The target is a PilT domain protein from Cyanophyceae.

Target sequence: MSSCFVLDASAILALLNNESGADRVQFVLEEATCFMSVVNWSEVARKLVSKGQAVKPVAESLQAVGLEFKSFDYSLAVATAQIEAPPLSLGDRACLSLAAKLGAIALSADQIWLTFNTGMTVELIR

Starting nanobody, numbered sequentially along its chain: EVQLVESGGGLVQPGRSLTLSCAASGFTLSNYIMGWYRQAPGKQRELVALISLKGTYDADSVKGRFTISRDNAKNSIYLQMNSLRPEDTALYYCAKVGPFAPAGTGSSGGYWGQGTQVTVSS

All structures and binding outcomes here are computed predictions, not measurements.

## Mutant 1: I33V

Problem: The starting nanobody is the first baseline. What happens when I33V shortens its CDR1 isoleucine by one carbon?

Solution: The mutation is predicted to be strongly deleterious and is dropped. Ile33 only grazes target Gln26, yet with valine the binder cannot be placed reliably. So light a contact does not explain so large a loss.

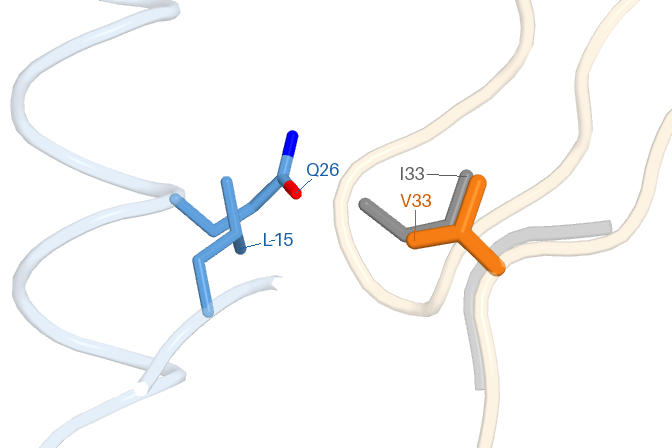
I33V is overlaid on the baseline pose near target Leu15 and Gln26, with the old side chain gray, the new one orange and target residues blue. Only one of the repeated predictions is pictured each time, with dashes for its possible hydrogen bonds; the text goes by what most predictions agree on, which may be fewer bonds.

## Mutant 2: I33L

Problem: How does I33L fare, keeping the side chain's size but moving its branch?

Solution: It too is predicted to be strongly deleterious, so Ile33 stays. The light touch on target Gln26 gives way to an uncertain binding arrangement. Since leucine and isoleucine are isomers, shape probably matters here beyond hydrophobicity.

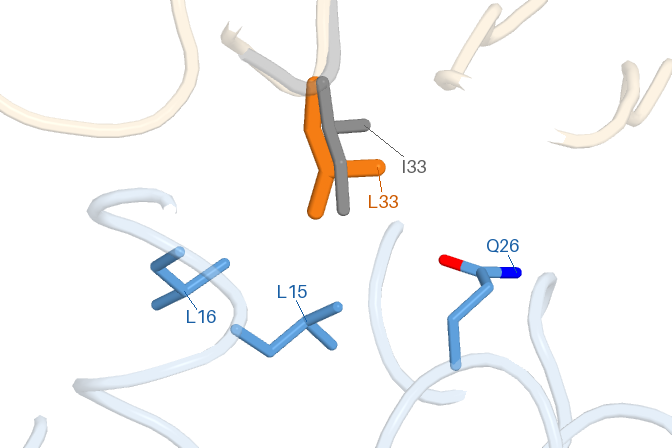
I33L is overlaid on the baseline pose beside target Leu15, Leu16 and Gln26.

## Mutant 3: L50Y

Problem: What does L50Y do by placing an aromatic ring in the binder's CDR2?

Solution: A large deleterious effect is predicted, and the baseline stands. Leu50 rests against Ser61 on a target helix, whereas the mutant has no dependable pose. Tyrosine may fit poorly in a space that suits leucine.

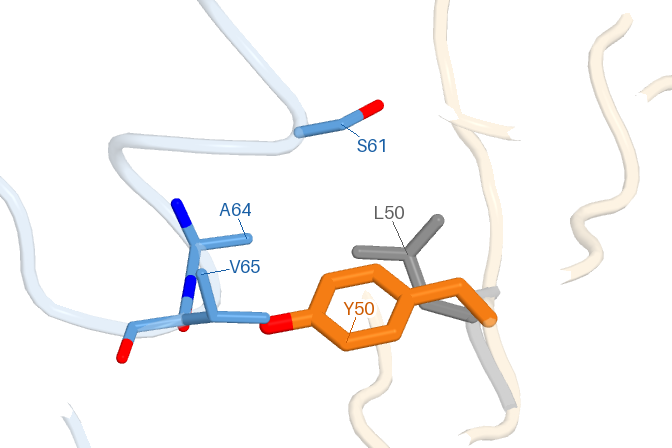
L50Y is overlaid on the baseline pose near target Ser61, Ala64 and Val65.

## Mutant 4: Y57L

Problem: Further along CDR2, what comes of the opposite exchange, Y57L?

Solution: This mutant is predicted to be strongly deleterious and is set aside. Tyr57 lies against target Ala64, but with leucine the modelled complex becomes uncertain. A flat ring may cover alanine's small methyl group better than a branched chain can.

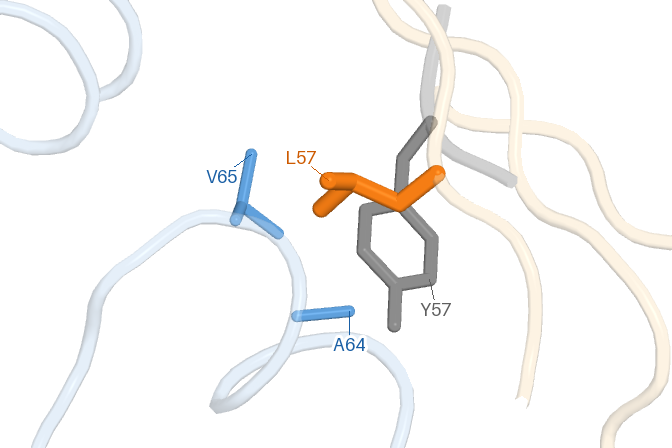
Y57L is shown with target Ala64 and Val65.

## Mutant 5: K54N

Problem: How does the binder respond when K54N removes a positive charge from CDR2?

Solution: The change is predicted to be neutral, and Lys54 remains. Lysine brushes target Glu30, while asparagine settles against target Gln26 in a shifted pose. One modest contact seems to replace another.

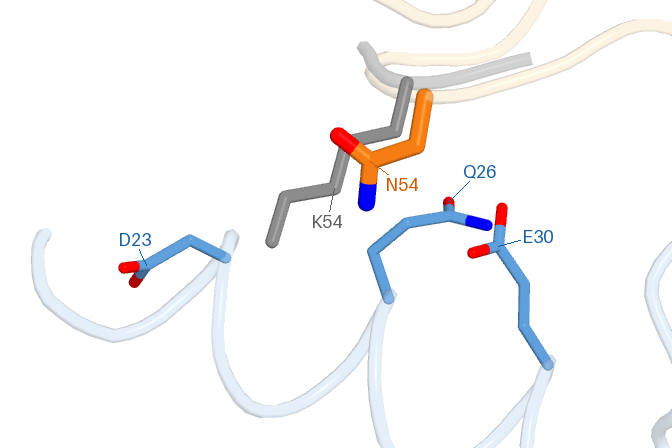
K54N appears with target Asp23, Gln26 and Glu30.

## Mutant 6: L50S

Problem: What if L50S makes binder position 50 small and polar?

Solution: The prediction is strongly deleterious, so Leu50 is retained. Where leucine meets target Ser61, serine yields no trustworthy placement. Together with L50Y, this suggests a need for a medium-sized hydrophobic side chain.

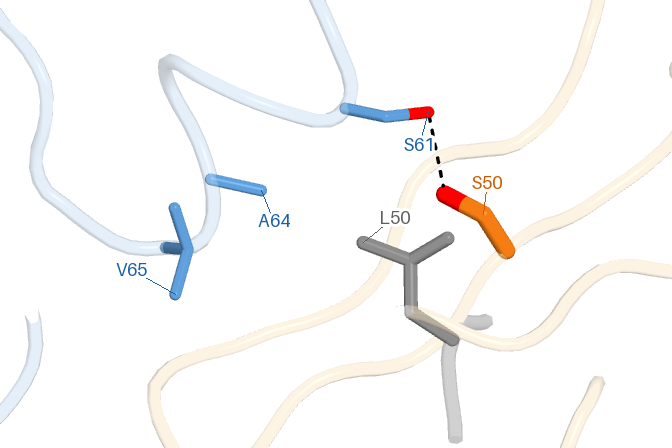
L50S is drawn beside target Ser61, Ala64 and Val65.

## Mutant 7: F100D

Problem: In CDR3, what follows when F100D swaps a ring for an acid?

Solution: The swap is predicted to be neutral and is not kept. Phe100 has no consistent partner, while aspartate lightly meets target Asn17 and Lys51. The pose shifts, bringing binder Tyr32, Leu53 and Trp112 against target Asn18, Gln26 and Pro57, respectively. Added contacts need not improve predicted binding.

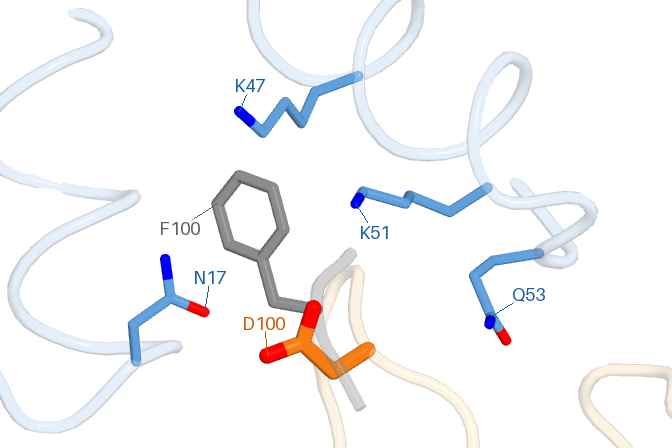
F100D is shown with target Asn17, Lys47, Lys51 and Gln53.

## Mutant 8: I33R

Problem: What is the effect of I33R, which puts a long, positive side chain in CDR1?

Solution: It is predicted to be strongly deleterious and is discarded. Ile33 skims target Gln26, but the arginine mutant cannot be positioned with confidence. A charge may be unwelcome near target Leu15, Leu62 and Val65.

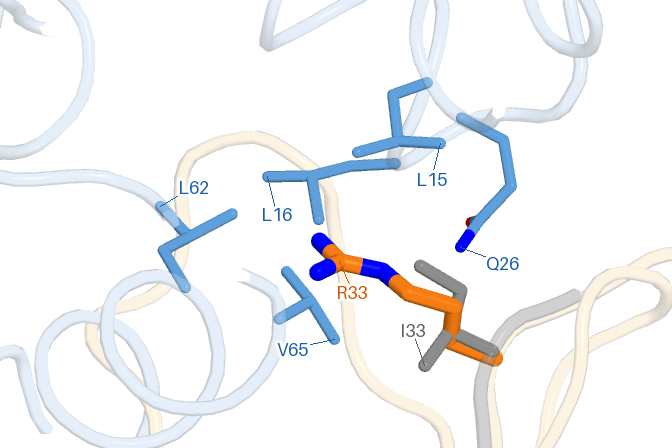
I33R is overlaid on the baseline pose among target Leu15, Leu16, Gln26, Leu62 and Val65.

## Mutant 9: G98E

Problem: What happens when G98E replaces a CDR3 glycine with glutamate?

Solution: A deleterious effect is predicted, and Gly98 stays. Glycine grazes target Leu16, whereas glutamate leans on target Asn18. In the shifted pose, binder Lys54 meets target Gly66 and binder Phe100 meets target Val58. These gains do not explain the decline, though the loop may need glycine's compactness or flexibility.

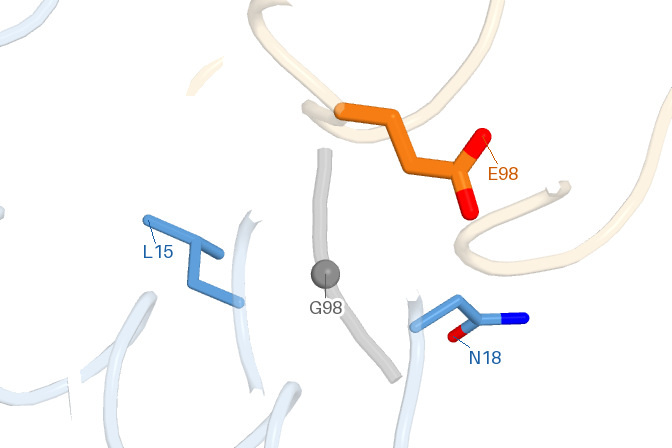
G98E is shown near target Leu15 and Asn18, with the old binder overlaid on the new pose.

## Mutant 10: P99M

Problem: Next door, how does P99M fare, exchanging rigid proline for flexible methionine?

Solution: It is predicted to be beneficial and becomes the baseline. Both residues only brush target Leu16, but the pose shifts. Binder Lys54 gains a backbone hydrogen bond to target Glu30, and binder Phe100 settles against target Val58. Releasing proline's constraint may help other residues seat themselves.

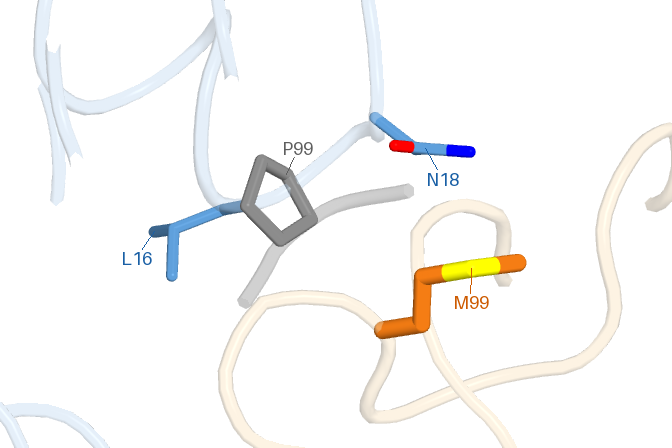
P99M is shown near target Leu16 and Asn18, with the old binder overlaid on the new pose.

## Mutant 11: Y57F

Problem: With Met99 in place, what does Y57F do by removing a CDR2 hydroxyl?

Solution: The predicted effect is neutral, so Tyr57 stays. Phenylalanine keeps the contact with target Ala64 and adds target Glu60 and Ser61. As the pose shifts, binder Tyr32 reaches target Asp23 and Gln26, and binder Ile33 reaches target Leu29. In exchange, binder Tyr37 loses its packing against target Pro57 and its hydrogen bond to target Ser61, and binder Leu47 loses its backbone hydrogen bond to target Glu60. Given Y57L, the ring appears to matter more than the hydroxyl.

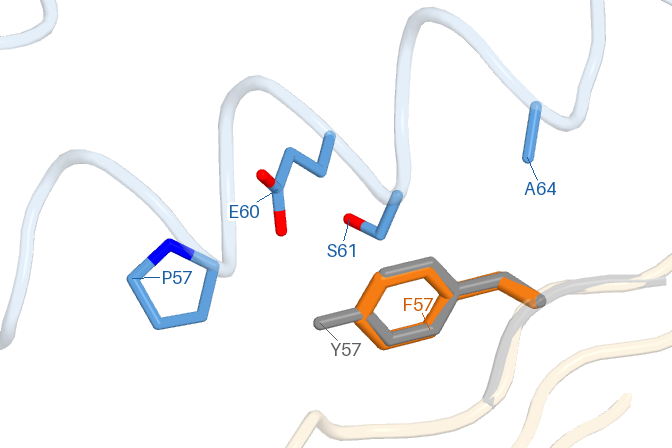
Y57F is shown near target Pro57, Glu60, Ser61 and Ala64, with the old binder overlaid on the new pose.

## Mutant 12: G104F

Problem: What results when G104F adds a bulky ring to CDR3?

Solution: The mutation is predicted to be beneficial and joins P99M in the baseline. Neither glycine nor phenylalanine touches the target consistently in this comparison, so contacts do not explain the gain. Replacing glycine might restrict the loop's motion.

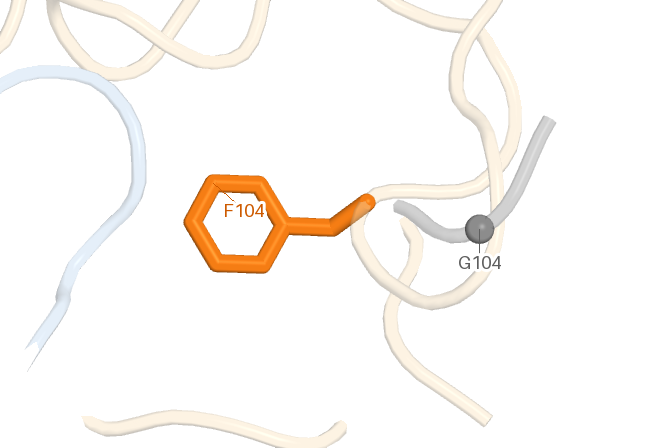
G104F is shown with the old binder overlaid on the new pose and no target residue close enough to draw.

## Mutant 13: F100L

Problem: On this baseline, how does F100L fare, leaving that CDR3 position hydrophobic but smaller?

Solution: A beneficial effect is predicted, and Leu100 is carried forward. Phenylalanine presses against target Val58, whereas leucine lightly touches target Leu16, Gln53, Val58 and Ser61. Binder framework residue Glu46 also gains a salt bridge with target Lys56. The smaller side chain may let the wider interface settle.

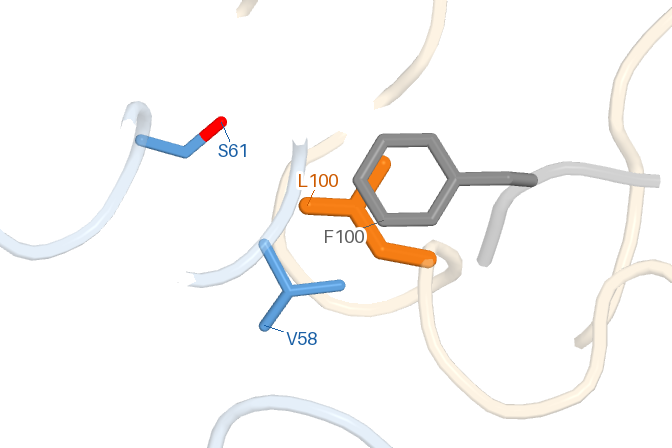
F100L appears beside target Val58 and Ser61.

## Mutant 14: I33W

Problem: What does I33W do by bringing the largest side chain into CDR1?

Solution: It is predicted to be deleterious and is not adopted. By now, Ile33 nestles against target Gln26, Glu30 and Val65. Tryptophan keeps these partners, adds target Leu15 and Leu29, and hydrogen-bonds to Glu30, but binder Ser52 loses its own hydrogen bond to that glutamate. The ring may disturb the fit that isoleucine allows.

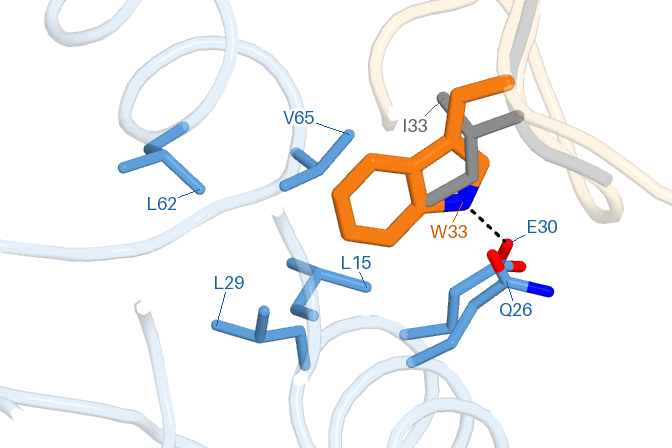
I33W is drawn among target Leu15, Gln26, Leu29, Glu30, Leu62 and Val65.

## Mutant 15: G98R

Problem: How does CDR3 respond to a positive charge introduced by G98R?

Solution: The prediction is deleterious, leaving the baseline unchanged. Gly98 now forms a backbone-to-backbone hydrogen bond with target Asn18. Arginine also hydrogen-bonds to Asn18 and forms a salt bridge with target Asp23, but in a different pose. With both charges disfavored, glycine's small size or backbone freedom is probably what counts.

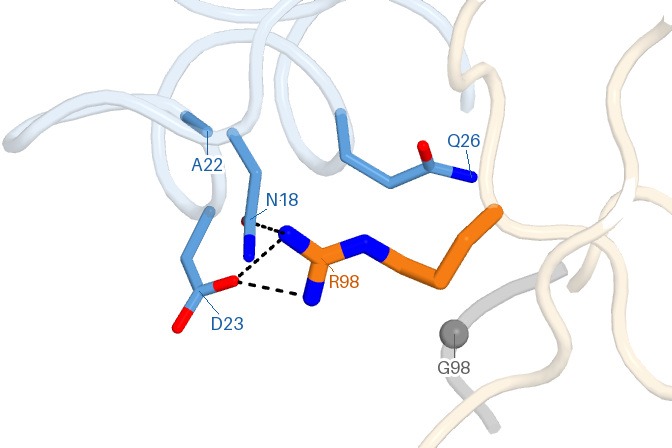
G98R is shown near target Asn18, Ala22, Asp23 and Gln26, with the old binder overlaid on the new pose.

## Mutant 16: F104Q

Problem: What happens when F104Q replaces the added CDR3 ring with a polar amide?

Solution: The change is predicted to be neutral, and Phe104 is kept. In the current baseline it just reaches target Lys51, while glutamine has no lasting contact. The earlier gain may therefore owe more to losing glycine than to adding a ring.

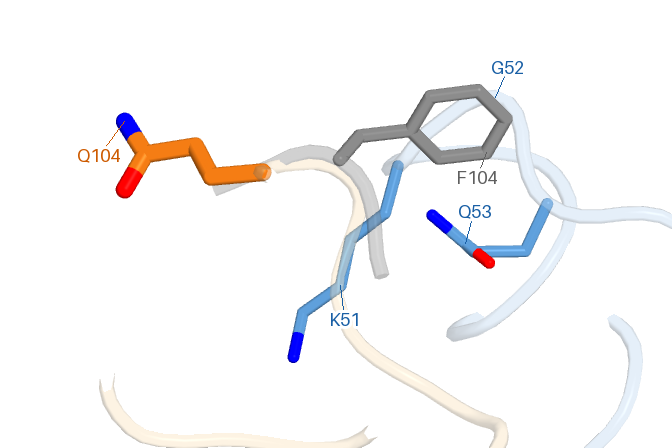
F104Q is shown with target Lys51, Gly52 and Gln53.

## The design and its interface

The best design carries P99M, F100L and G104F, and is predicted to bind far better than the starting nanobody, with a confidently modelled interface.

Final sequence: EVQLVESGGGLVQPGRSLTLSCAASGFTLSNYIMGWYRQAPGKQRELVALISLKGTYDADSVKGRFTISRDNAKNSIYLQMNSLRPEDTALYYCAKVGMLAPAFTGSSGGYWGQGTQVTVSS

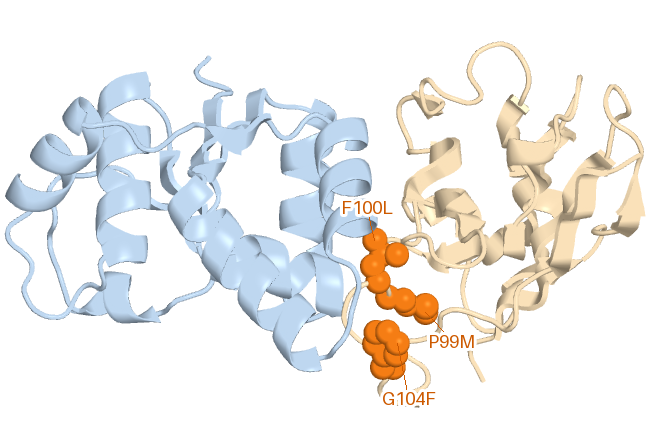
The whole final complex has the target in pale blue and the binder in pale orange, with the P99M, F100L and G104F side chains as orange spheres.

The predictions favor a binder that engages two helical patches. On the patch from target Lys56 to Val65, they favor medium-sized, hydrophobic binder Leu50 against Ser61 and Val65, and an aromatic ring at binder position 57 over Ala64. The framework contributes too: Tyr37 hydrogen-bonds to target Ser61, Leu47 makes a backbone hydrogen bond to target Glu60, and Glu46 pairs with target Lys56, despite lying near the like charge of Glu60.

On the other patch, binder Ile33 is preferred to every replacement tried, bridging target Gln26 and Glu30 to Val65. Binder Ser52 hydrogen-bonds to target Glu30, as do the backbones of binder Leu53 and Lys54, and binder Asn31 makes a backbone hydrogen bond to target Gln26. Lys54 also forms a salt bridge with target Glu31, although asparagine is tolerated there in the starting design.

In CDR3, the predictions favor Gly98 against the backbone of target Asn18, methionine over proline at 99, leucine over phenylalanine at 100, and phenylalanine or glutamine at 104. They disfavor reshaping Ile33, making binder position 50 bulky or small and polar, removing the ring at 57, and putting a charged side chain at 98, even when a mutation adds contacts.